Design review of a minibinder against a WYL domain-containing protein

The target is a WYL domain-containing protein from the Terrabacteria group.

Target sequence: MKTIAKPIEMISWTEEDGRIHPVKFKITTHEGERQVYRVLQIYTTELDRVAGNKVYRFTCEIAINAMIKLCEIRYDLDSCRWVLFKI

Starting binder: MEEEEENVEISGESEEGYKTLRANIRMRDEGDYLQVRIFIKKEDIKKQFDSHLDVLEFLQEYLTKRFGKVPRPVLIEREPDQVIYTFRVPK

All structures and binding effects here are computed rather than measured, and they may be mistaken.

1. After D50I, the binder is predicted to lose affinity relative to the starting design. D50, in a binder loop, has a backbone hydrogen bond with target R57, and the variant cannot be placed reliably. Isoleucine keeps the backbone atoms, so the cost may lie in the loop's shape or in losing a negative charge near the arginine.

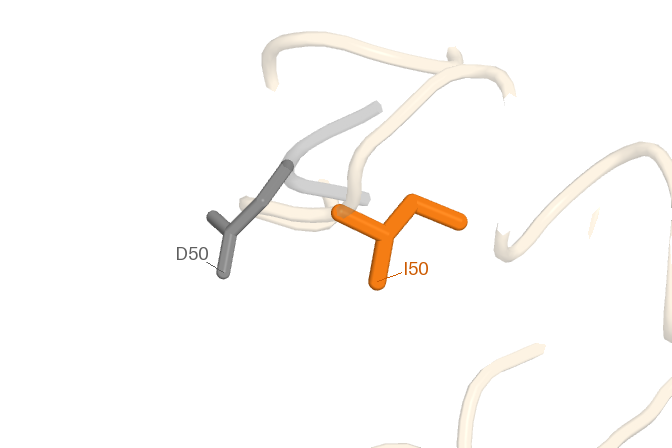
D50I overlaid on the earlier pose, with the old side chain gray and the new one orange; target residues, blue in these close-ups, are too distant to appear. Each close-up shows one of several predicted models, with close polar atoms joined by dashes; only those that persist from model to model count as bonds in the text.

2. Our model suggests that L56Y, Q60H and L75I together hinder recognition of the target. On the binder's helix 2, L56 rests against target Y43 and Q60 grazes target L70, while L75 on strand 4 only brushes target Q41 and Y43. The variant has no dependable binding position. A bulky tyrosine might crowd Y43, but no substitution is tested alone.

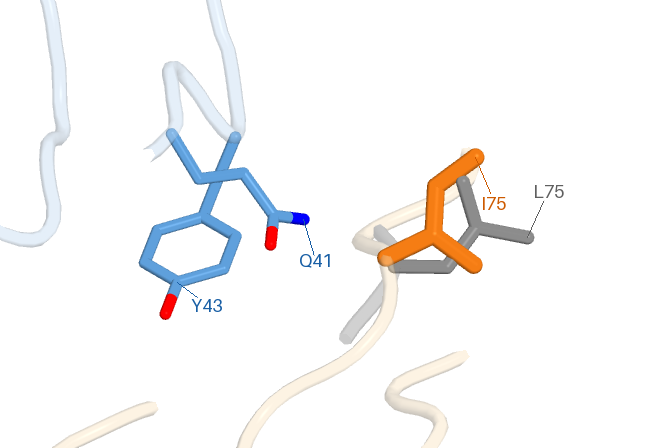
L75I overlaid on the earlier pose, with target Q41 and Y43.

3. The variant with H52N, E57I and P73V is predicted to be affinity-preserving. Binder H52 touches target T44 and hydrogen-bonds to E46, whereas N52 hydrogen-bonds to both. I57 still lies against target M1 but lacks the glutamate's hydrogen bond to its backbone. V73 keeps the backbone bond and packing with target Y43 but gives up L70. Elsewhere, binder L56 leaves Y43 and binder R78 loses its bond to the backbone of target T45. Gains and losses may cancel, and the substitutions are not kept.

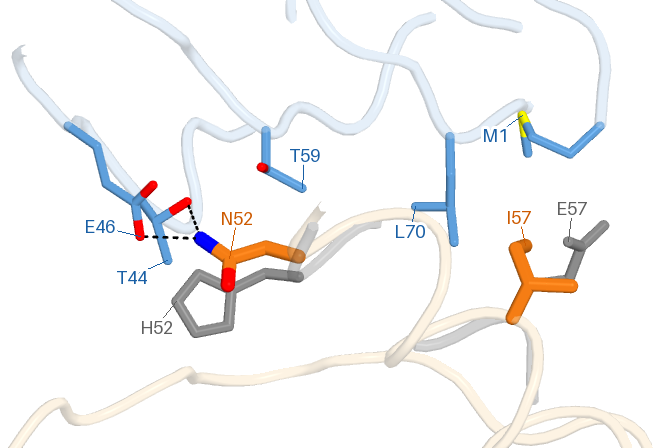
H52N and E57I, with target M1, T44, E46, T59 and L70.

4. If the binder is given I76L, it is predicted to bind the target worse. I76 lies on strand 4 against target Y43 and T44, and with leucine the docking becomes uncertain. The two side chains are equally large and similarly hydrophobic, which suggests that shape matters. Isoleucine branches next to the backbone, a feature that also suits strands.

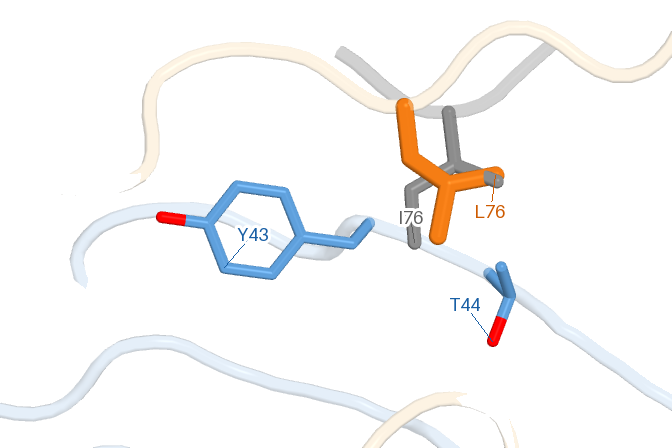
I76L, with target Y43 and T44.

5. With I76R, affinity is expected to fall below that of the running best, still the starting design. Arginine could in principle pair with nearby target E46, but no trustworthy complex emerges. A long, charged side chain is probably a poor replacement for compact nonpolar contact with target Y43 and T44.

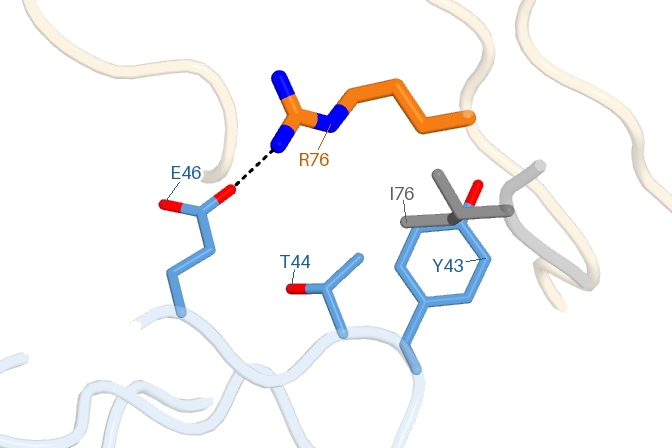
I76R, with target Y43, T44 and E46.

6. Our model suggests that D54K leaves recognition about the same. D54 on helix 2 forms a salt bridge with target K86, while K54 has no lasting contact and the binder sits differently on the target. Because the arrangement changes, this tie does not show that the bridge is dispensable in the original one. D54 stays.

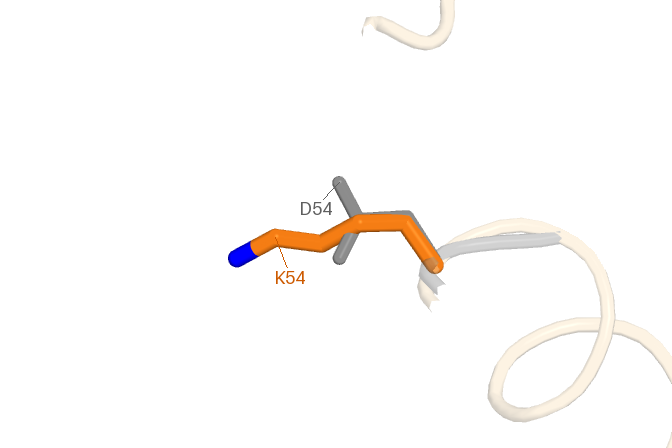
D54K, with the old binder overlaid on the new pose and no target residue near enough to draw.

7. The combination of D50W, H52D and R72F is predicted to be affinity-lowering. It alters the loop residue bonded to target R57, puts an acid where binder H52 bonds to target E46, and removes the salt bridge from binder R72 to target E61. The model cannot settle on a complex. Repulsion from E46 and the lost bridge are both plausible causes, but they cannot be separated from the effect of the tryptophan.

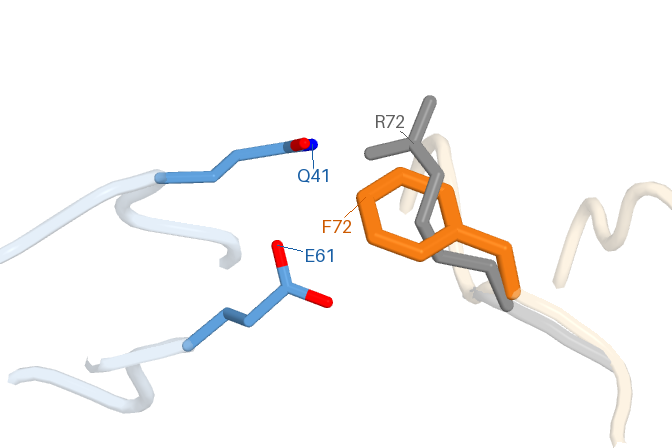
R72F overlaid on the earlier pose, with target Q41 and E61.

8. Given L53A, the binder is expected to bind about as well as before. L53 reaches from helix 2 to target M1, T59, L70, C71 and K86, and alanine retains only M1. Binder H52 gains contact with target T59 but loses its bond to E46, while binder P73 leaves target L70 and binder R78 loses its bond to target T45. The contacts do not explain why so much loss is tolerated. The substitution is not adopted.

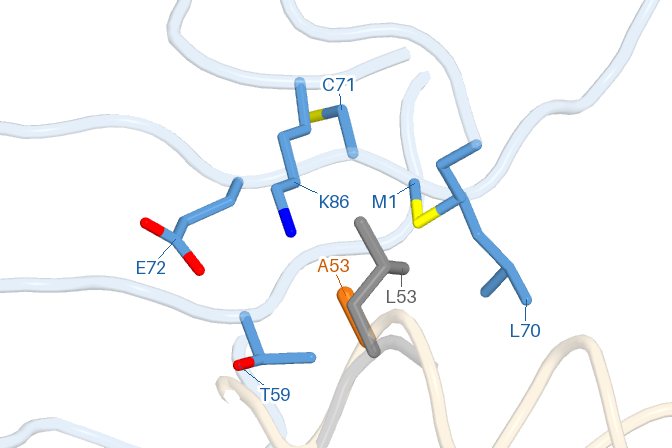
L53A, with target M1, T59, L70, C71, E72 and K86.

9. After E15L, P73V and I76L, the model predicts a loss in affinity. Binder E15, in a loop, only skims target M1, while P73 and I76 hold strand 4 against target Y43 and its neighbors. The variant's placement is unreliable. I76L is unfavorable alone and could account for this, leaving the other two effects unknown.

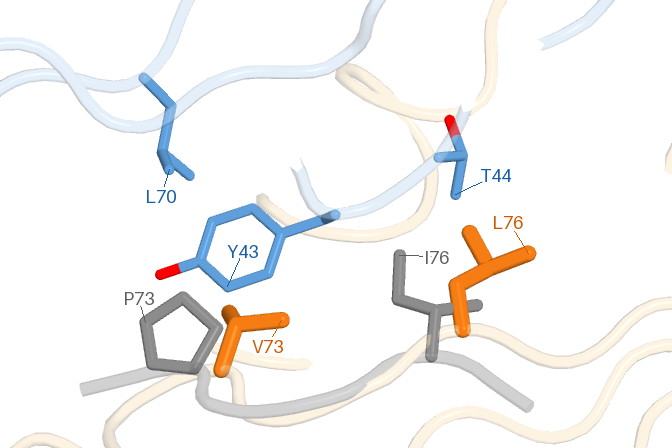
P73V and I76L, with target Y43, T44 and L70.

10. Our model suggests that H52N alone hinders recognition. The histidine on helix 2 offers a ring to target T44 and a hydrogen bond to E46, and the asparagine variant has no well-defined bound position. The same substitution is tolerated alongside E57I and P73V in variant 3, so its effect appears to depend on the rest of the binder.

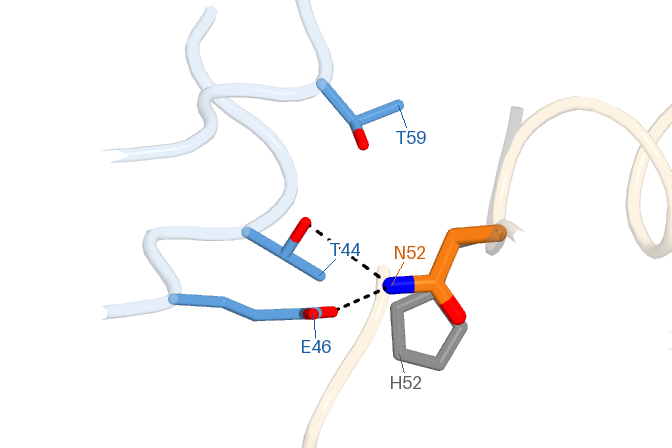
H52N, with target T44, E46 and T59.

11. Variant V74S is predicted to be affinity-enhancing. Both valine and serine at this strand 4 position make a backbone hydrogen bond with target Q41, so the contacts do not explain the gain. A smaller side chain may let the strand settle more comfortably. This variant becomes the running best.

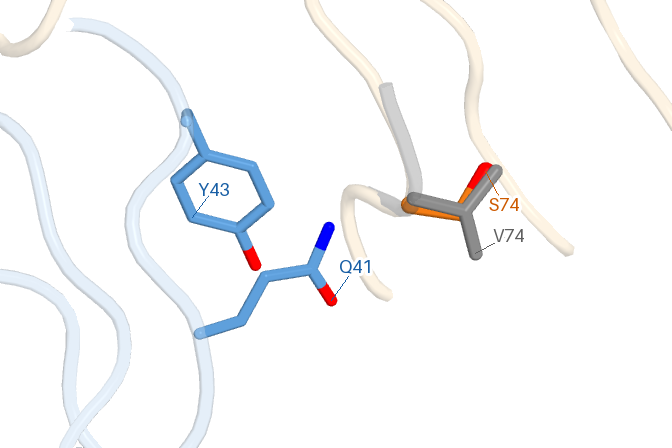
V74S, with target Q41 and Y43.

12. If the binder is given E57D, it is predicted to bind far worse. E57 on helix 2 lies along target M1 and hydrogen-bonds to its backbone, and with aspartate no credible complex forms. The charge is unchanged, but the side chain is one carbon shorter. Since isoleucine is tolerated within variant 3, nonpolar contact with M1 may matter more than charge.

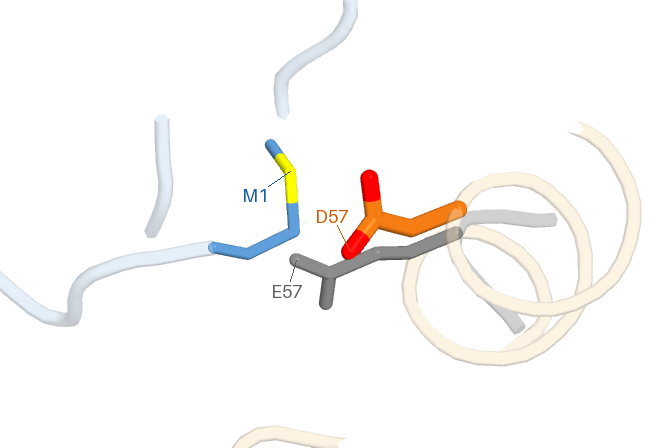
E57D, with target M1.

13. After D54V, the binder is expected to show a large loss in affinity relative to the running best. Valine cannot form the salt bridge to target K86, and the docking is left unresolved. The bridge may support this binding arrangement, consistent with D54K shifting to another one. Valine's poor fit to helices could also contribute.

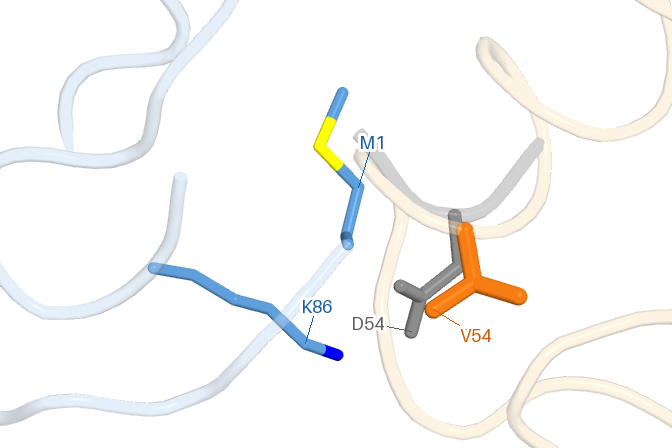
D54V overlaid on the earlier pose, with target M1 and K86.

14. Our model suggests that S74A makes little difference to recognition. The backbone hydrogen bond to target Q41 persists, so the serine hydroxyl seems unnecessary. This fits the idea that the advantage over valine comes from small size. S74 is retained.

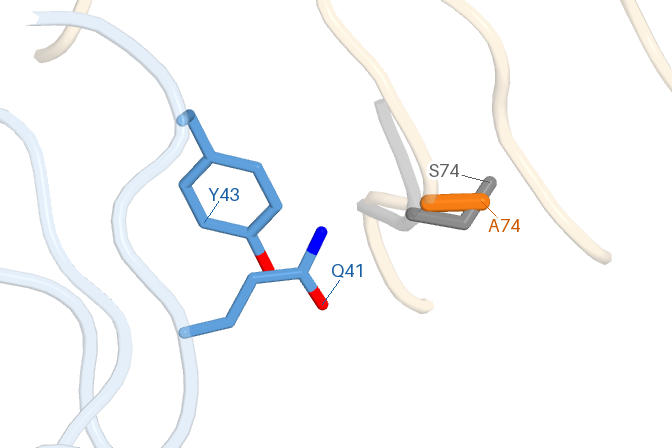
S74A, with target Q41 and Y43.

15. Variant L53V is modelled as affinity-enhancing. Valine keeps leucine's contacts with target M1, L70, C71 and K86 and gives up T59, which binder H52 now touches. Binder D54 also gains close contact with target M1 and K86. Valine may be small enough to let helix 2 seat better while preserving contacts that alanine loses. It joins V74S in the running best.

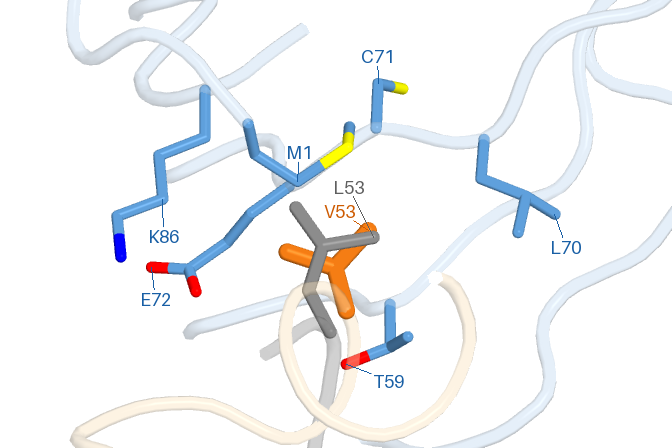
L53V, with target M1, T59, L70, C71, E72 and K86.

16. With E5H, E61N and R78L, the binder is predicted to bind better. Binder positions 5 (strand 1) and 61 (helix 2) have no persistent target contact before or after. On strand 4, R78 touches target E46 and forms a salt bridge with it, whereas L78 lies against both T44 and E46. Broader nonpolar contact may outweigh the lost bridge, but the three substitutions are only tested together and also shift the net charge. All three are carried forward.

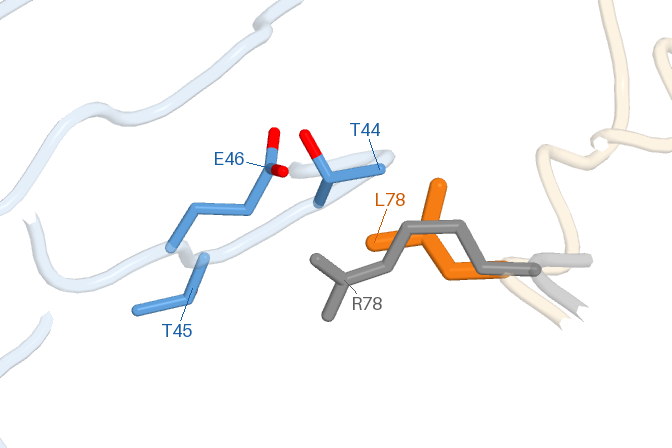
R78L, with target T44, T45 and E46.

17. After Q60L, affinity is predicted to drop relative to the running best. Q60 on helix 2 has no stable target contact at this stage, and leucine only grazes target L70. Meanwhile binder L56 loses target Y43 and binder L78 loses target T44. The added hydrophobic group seems to disturb established packing for little return.

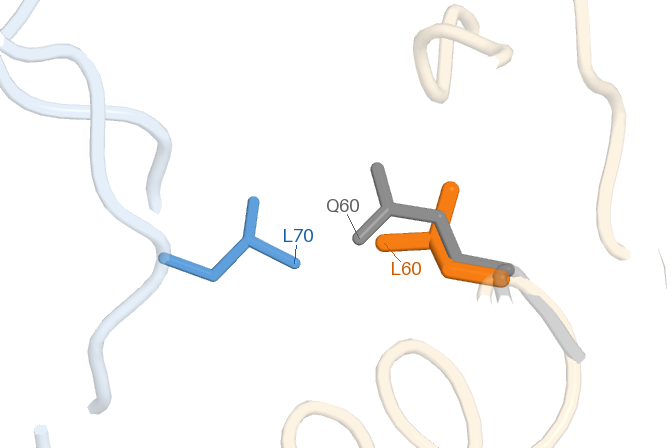
Q60L, with target L70.

18. Our model suggests that I76S greatly hinders recognition. Serine trades isoleucine's packing against target Y43 and T44 for a backbone-to-backbone hydrogen bond with Y43. Binder V53 picks up target T59, but binder L56 loses target L70 and binder S74 loses its bond to target Q41. Together with the leucine and arginine variants, this suggests that isoleucine's particular shape helps position strand 4.

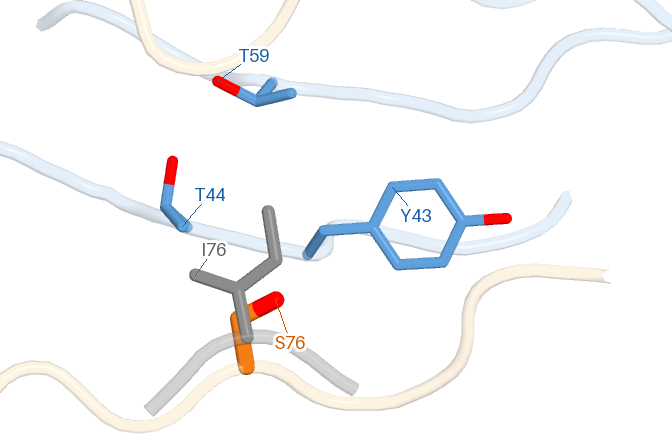
I76S, with target Y43, T44 and T59.

The best design overall is variant 16, which carries E5H, L53V, E61N, V74S and R78L. It is predicted to bind far better than the starting design, and its interface is modelled with confidence.

Final binder: MEEEHENVEISGESEEGYKTLRANIRMRDEGDYLQVRIFIKKEDIKKQFDSHVDVLEFLQNYLTKRFGKVPRPSLIELEPDQVIYTFRVPK

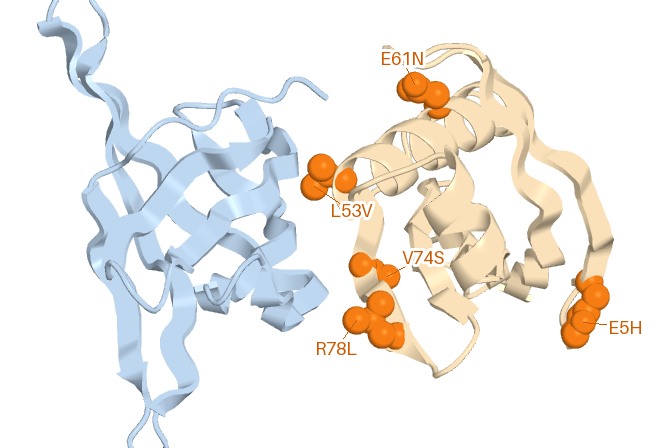
The final complex, with the target pale blue, the binder pale orange and the side chains that differ from the start shown as orange spheres.

The predictions favor a binder that lays strand 4 along target Q41 to E46. Isoleucine at binder position 76, against target Y43 and T44, is the clearest preference, since leucine, arginine and serine all fare worse. Position 74 favors a small side chain, serine or alanine, with its backbone bonded to target Q41. Binder P73 meets target Y43 and L70, and binder R72 pairs with target E61, though neither is varied alone. Leucine at 78 covers target T44 and E46, with support only from a combined variant.

On helix 2, the predictions favor valine at 53 against target M1, L70, C71 and K86, with L56 beside target Y43 and L70. Around these nonpolar contacts, they favor keeping binder H52 for target E46 and T59, D54 for target K86, E57 for target M1, and the loop residue D50 for target R57. They argue against shortening position 57 to aspartate, introducing H52N alone, and adding hydrophobic side chains at the edges of the site, as in D50I, D54V and Q60L.